Exploring a minibinder against GDP-mannose pyrophosphatase

The target is a bacterial GDP-mannose pyrophosphatase.

Target sequence: MSEGDILKREPIYQGKVIEVAVESVELPDGSQVELEMVRHPGGAAAVALDEQERVCLLRQFRHAARGWIWELPAGRLDPGETPLSTARRELAEEAGLQADDWIDLGSLYSSPGIFNEVIHLWLGRGLTELPHAHEHGEVIEIHWMPLSQALDWCDDGTIRDGKTLVGLYRAGAYLRSQAEMLSEDPGC

Starting binder sequence: REEVIRLLEREFARVQRRIEEARRSGRPPDDRDQVKLRFIYLALSRLMTPREFREFRRRYLPEAVRGGILVFETPPLPREEFRALQEEYRRLRQ

This is the structural model for those sequences.
């Protein structure tokens, strides 16, 4: 079976974004459990990095966190979208940016004990500003800061959003690996 | 609380005016002022009620409210200087 051994699925709630159900499942060790499962189409996030190694972050109010949260531009996959096209679209919509170069930073599960959401991460470079086209009741806060400062905020707990932590740390690791390659290969 | 908010609002207005004066004169704004503006804004966001903060943004950032977008840019500052400014305004919030 393509989704493992789901023995029974009892639907509880069908929303615009998520589906909630109780699933009876046989685990690989043969044990059977009932799990409260949330299904989500997944998402993509963009680490947009300029030529001065500044990163684009949003500050958003999140009701679930009861506070303001630092986040990468991100959103859910629309039907038929690839993770890359999602990252491109969300960067344009939320930050008014387009990137010429994209590096795959992998993915993460948000909370796989109950949630099948996979978030795909992309590093965008070669940035160009686009005309702002989004229409909101709320002001979108866009904060540019050096990646080193954003990483300090990851270290000290100022940034608490999982996809943003992983995206920023992986972007940092990518840049360090590129710097090491350049210093070890002096121009051929 | 109210005293700290008033002090920070005054400081926000002063820093904002310095940035505007530099731009009118064709000079780049002072790097420290751009970072100060952000940290004052963040401190006010945490000290004010949601209603107070919406009114503050409408009063001091009317074009951002109208356009739906607020952008803070940080020129590269030395890391320790950035942290010192961050800590200064974090202490005021406490």
């Amino acid at each position: 079976m393509s989704e493992g051994d789901i023995l029974k699925r009892e639907p509880i709630y069908q929303g615009k974004v998520i589906e909630v159900a109780v699933e009876s499942v046989e685990l690989p060790d043969g044990s059977q459990v009932e799990l409260e499962m949330v299904r989500h189409p997944g998402g993509a996030a963009a680490v947009a990095l300029d030529e001065q190694e500044r990163v684009c972050l949003l500050r958003q109010f999140r009701h679930a966190a009861r506070g303001w949260i630092w986040e990468l531009p991100a959103g859910r996959l629309d039907p038929g979208e690839t993770p890359l096209s999602t990252a491109r679209r969300e960067l344009a919509e939320e930050a008014g940016l387009q990137a010429d170069d994209w590096i795959d930073l992998g993915s993460l599960y948000s909370s796989p004990g109950i949630f099948n959401e996979v978030i795909h991460l992309w590093l965008g470079r070669g940035l160009t500003e686009l005309p702002h086209a989004h229409e909101h009741g709320e002001v979108i806060e866009i904060h540019w800061m050096p990646l080193s400062q954003a990483l300090d905020w990851c270290d000290d707990g100022t940034i608490r959003d999982g996809k943003t932590l992983v995206g920023l740390y992986r972007a940092g690791a990518y840049l360090r690996s590129q710097a090491e390659m350049l210093s070890e290969d002096p121009g051929c | 609380r109210e005293e700290v908010i008033r002090l920070l609002e005054r400081e926000f207005a002063r820093v904002q005016r310095r940035i505007e004066e530099a731009r009118r004169s064709g000079r780049p704004p002072d790097d420290r002022d751009q970072v100060k503006l952000r940290f004052i804004y963040l401190a006010l966001s945490r000290l004010m009620t949601p209603r107070e903060f919406r009114e503050f943004r409408r009063r001091y950032l009317p074009e951002a409210v109208r356009g739906g977008i607020l952008v803070f840019e940080t020129p590269p500052l030395p890391r320790e200087e950035f942290r010192a400014l961050q800590e200064e305004y974090r202490r005021l919030r406490q």

Every structure and binding outcome here is predicted rather than measured.

1. Against the starting design, our first template, L42M with F72V is predicted to make a far poorer binder. In binder helix 2, M42 keeps leucine's contact with target W70 but loses target R59. In the binder's strand, V72 retains the backbone hydrogen bonds to target I142 and W144 and still touches target H143, though binder R38 lets go of that histidine. Either substitution could be responsible.

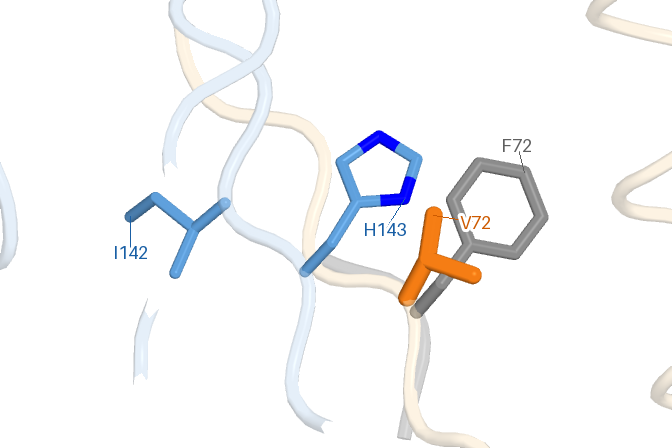
F72V beside target I142 and H143, with the old side chain gray, the new one orange and target residues blue. In every panel, a dashed line is a polar contact in that particular model; the discussion ignores those that don't recur across predictions.

2. T74Y, placed in the template, shifts predicted binding favorably. This strand position keeps its backbone pairing with target W144, gives up target R54 and P146, and now rests against target H143 and hydrogen bonds to it. Binder R38 loses its contacts there, so the long aromatic side chain may simply be the better partner for the histidine. This variant becomes the template.

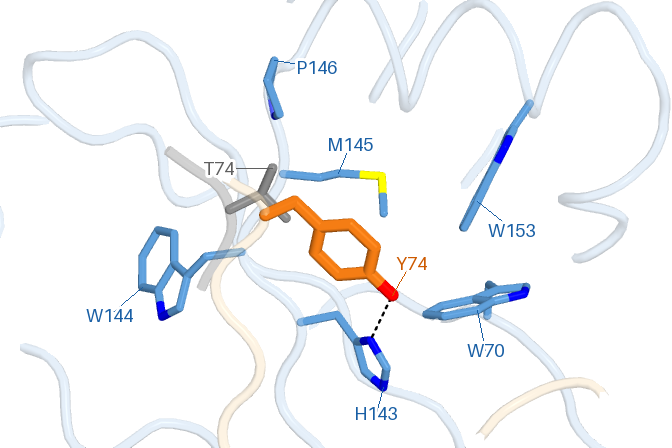
T74Y among target W70, H143, W144, M145, P146 and W153.

3. As for S45N, the binder is expected to hold the target more loosely than the template does. Serine and asparagine each hydrogen bond to target R59 from helix 2, so the contacts do not explain the drop. Serine stays.

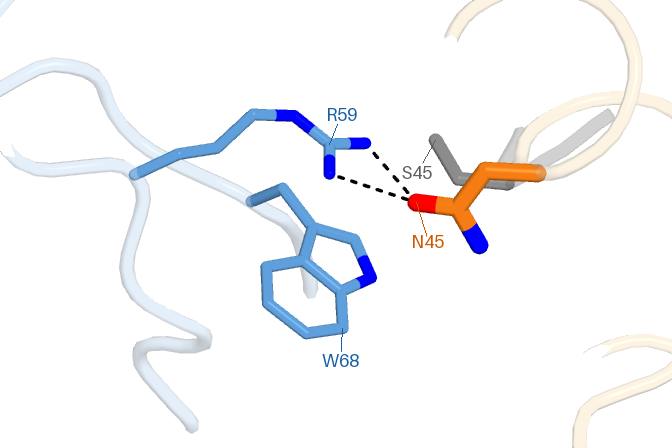
S45N beside target R59 and W68.

4. What Y74I does to computed binding, relative to the template, is reduce it. Isoleucine preserves the backbone pairing and lies against target W144, M145 and P146, but it has no hydroxyl to offer target H143. Binder R38 returns to that histidine, apparently without making up for the tyrosine.

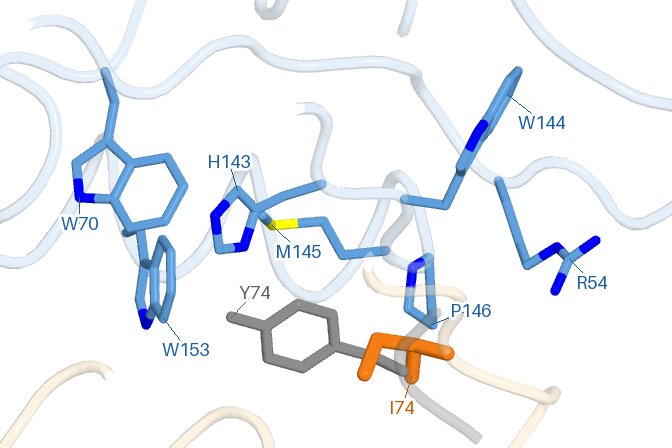
Y74I with nearby target residues, including H143, W144, M145 and P146.

5. Against the template, V4R with L70I is predicted to make a better binder. Position 4, in helix 1, has no lasting target contact before or after. Strand position 70 keeps its backbone hydrogen bonds to target I140 and I142, while its side chain trades target E141 for V139. A nonpolar neighbor plausibly suits it better, and beta-branched residues favor strands, but neither substitution can be credited alone. Both enter the template.

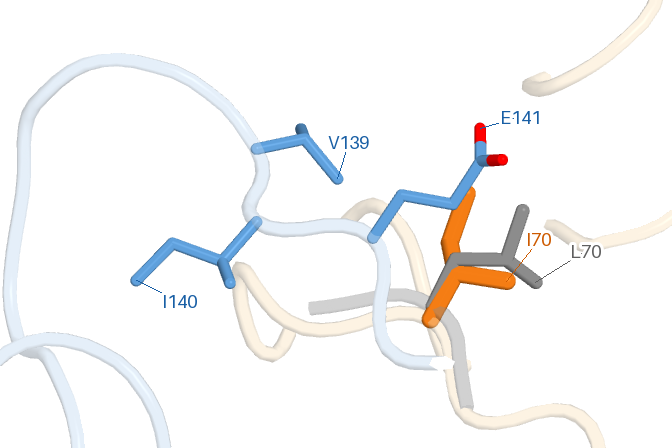
L70I beside target V139, I140 and E141.

6. Placing Y41H in the new template shifts modelled binding unfavorably. Tyrosine reaches from helix 2 to lie against target E141 and hydrogen bond to it, whereas the shorter histidine only grazes that glutamate and target R59. Binder R57 picks up a salt bridge to the glutamate, which seems too little compensation.

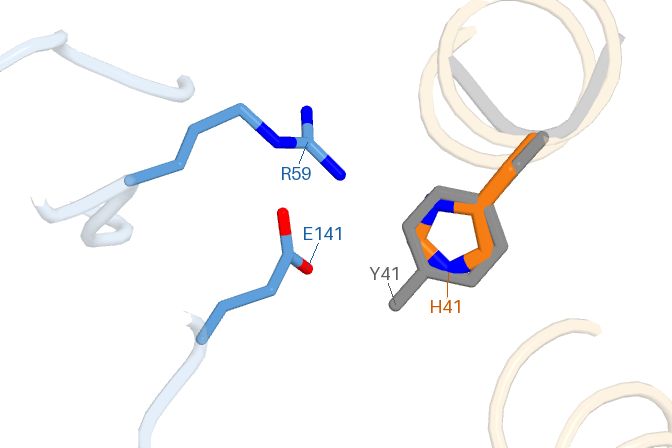
Y41H beside target R59 and E141.

7. With L42I, the binder is expected to hold the target about as well as the template. Isoleucine stays against target W70 but loses target R59, which now has the like-charged binder R46 nearby. Leucine's exact shape appears unimportant, and the template is unchanged.

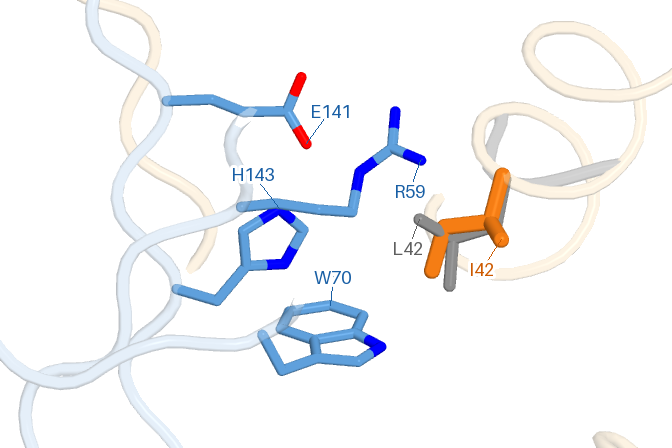
L42I among target R59, W70, E141 and H143.

8. The effect of F82H, relative to the template, is to reduce predicted binding. In helix 5, phenylalanine sits against target Q149 and W153. Histidine adds a hydrogen bond to the glutamine but loses the tryptophan. Although binder Y74 now touches that tryptophan, the result suggests that a nonpolar ring at position 82 is worth more than the new polar contact.

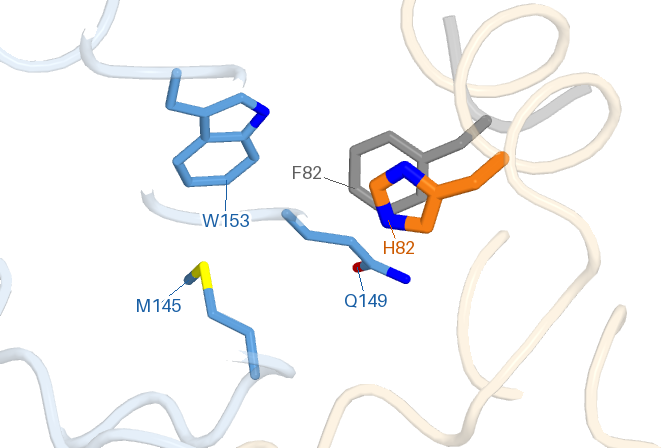
F82H beside target M145, Q149 and W153.

9. Against the template, Y74H is predicted to leave a poorer binder. Histidine keeps the backbone pairing and touches target M145, P146 and Q149, but leaves target H143 to binder R38. A ring alone is apparently not enough: threonine, isoleucine and histidine all lack tyrosine's hydrogen bond to target H143, and all fare worse.

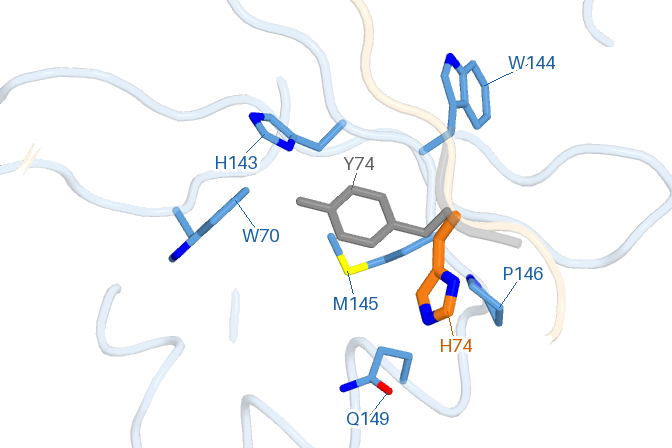
Y74H with nearby target residues, including H143, M145, P146 and Q149.

10. I69V, placed in the template, leaves computed binding about where it was. The smaller strand residue still meets target H134 and I142 but no longer reaches target I140. That side-chain contact looks dispensable, though with no clear gain the template keeps isoleucine.

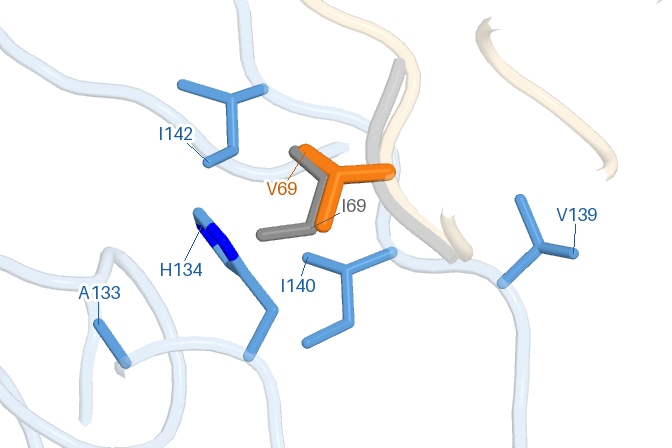
I69V among target A133, H134, V139, I140 and I142.

11. As for I70F, the binder is expected to hold the target far more loosely than the template does. The backbone hydrogen bonds survive, but the side chain leaves target V139 for E141. The original leucine had that same neighbor, so the switch may not explain the whole loss. The bulky ring may also fit poorly beside the paired strands.

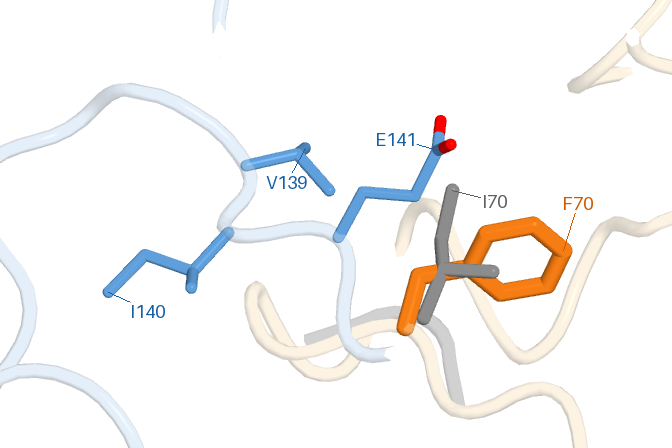
I70F beside target V139, I140 and E141.

12. What L42V with E73K does to the template's predicted binding is reduce it. V42 keeps target R59 but loses target W70. On the strand, E73 forms a salt bridge with target R54, and lysine instead puts a positive charge near that arginine while still touching target W144. Repulsion is a plausible cause, but this variant does not separate the two substitutions.

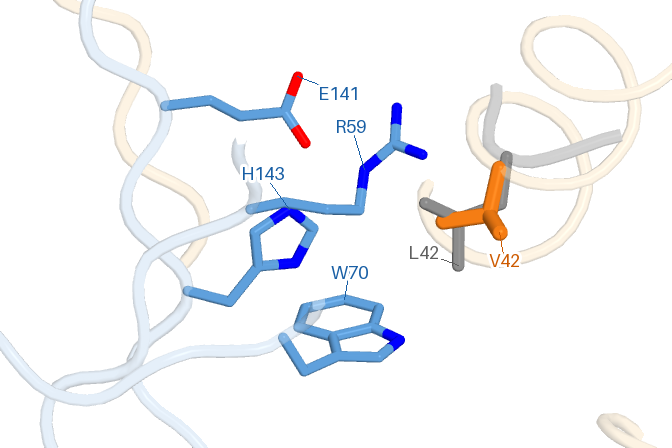
L42V among target R59, W70, E141 and H143.

13. Against the template, R79K is predicted to leave binding essentially unchanged. From helix 5, lysine lies against target D152 and forms a salt bridge with it, just as arginine does. Either positive side chain seems to serve, and arginine stays.

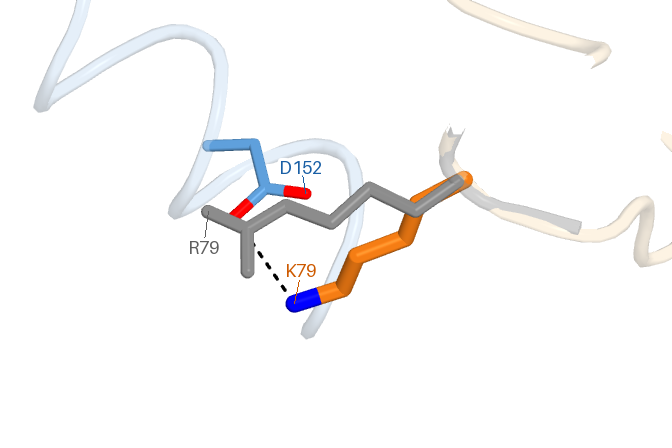
R79K beside target D152.

14. Putting L42D in the template leaves modelled binding roughly level. Aspartate exchanges leucine's packing against target R59 and W70 for a salt bridge to that arginine, which also has binder R46 close by. The gains and losses may cancel, showing how different chemistry can suit one site. Leucine is retained.

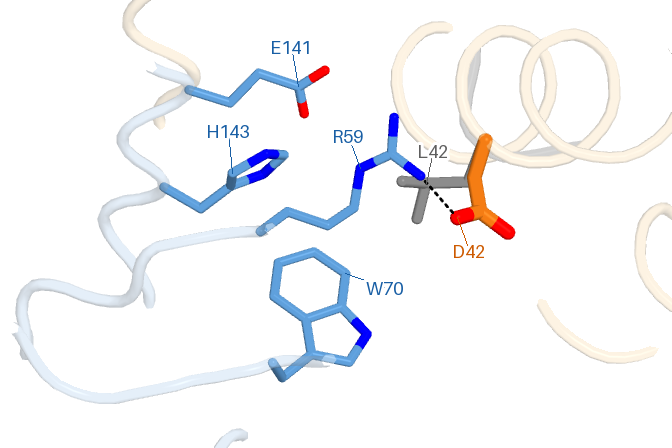
L42D among target R59, W70, E141 and H143.

15. With Y41H and F82H together, the binder is expected to hold the target far more loosely than the template does. H41 again loses the hydrogen bond to target E141, and binder R57 again supplies a salt bridge. H82 hydrogen bonds to target Q149 and this time keeps touching target W153, which does not rescue the pair. Each substitution is unfavorable alone, and their costs appear to accumulate.

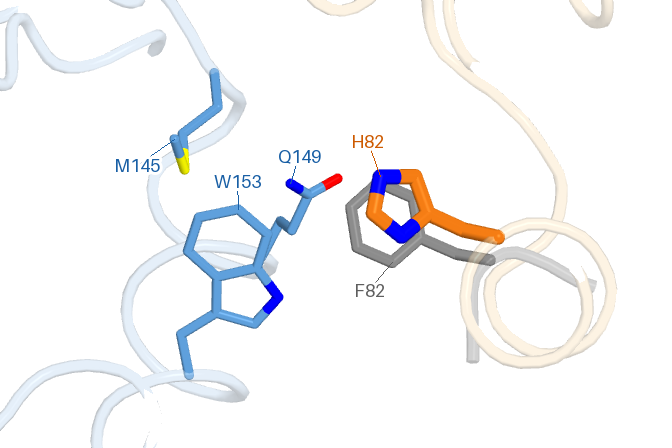
F82H, from the paired variant, beside target M145, Q149 and W153.

The best design overall is variant 5, carrying V4R, L70I and T74Y. It is predicted to bind far better than the starting design, and its interface is modelled with confidence.

Final binder sequence: REERIRLLEREFARVQRRIEEARRSGRPPDDRDQVKLRFIYLALSRLMTPREFREFRRRYLPEAVRGGIIVFEYPPLPREEFRALQEEYRRLRQ

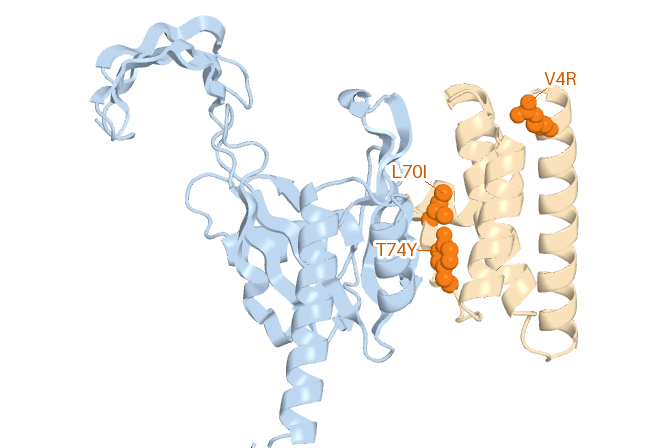
The final complex, with the target pale blue, the binder pale orange and side chains that differ from the start as orange spheres.

The predictions favor a binder whose backbone, from G68 to Y74, pairs with target I140, I142 and W144. Along that stretch they prefer tyrosine at 74 to engage target H143 and, on less direct evidence, isoleucine at 70 against target V139 and glutamate at 73 opposite target R54. From the helices they favor tyrosine at 41 for target E141, serine at 45 for target R59, and phenylalanine at 82 against target Q149 and W153.

Other binder positions look more forgiving: 42 accepts leucine, isoleucine or aspartate, 69 accepts isoleucine or valine, and 79 accepts arginine or lysine. The predictions argue against histidine at 41, 74 or 82, threonine or isoleucine at 74, asparagine at 45 and especially phenylalanine at 70. They also disfavor the pairings of L42M with F72V and L42V with E73K.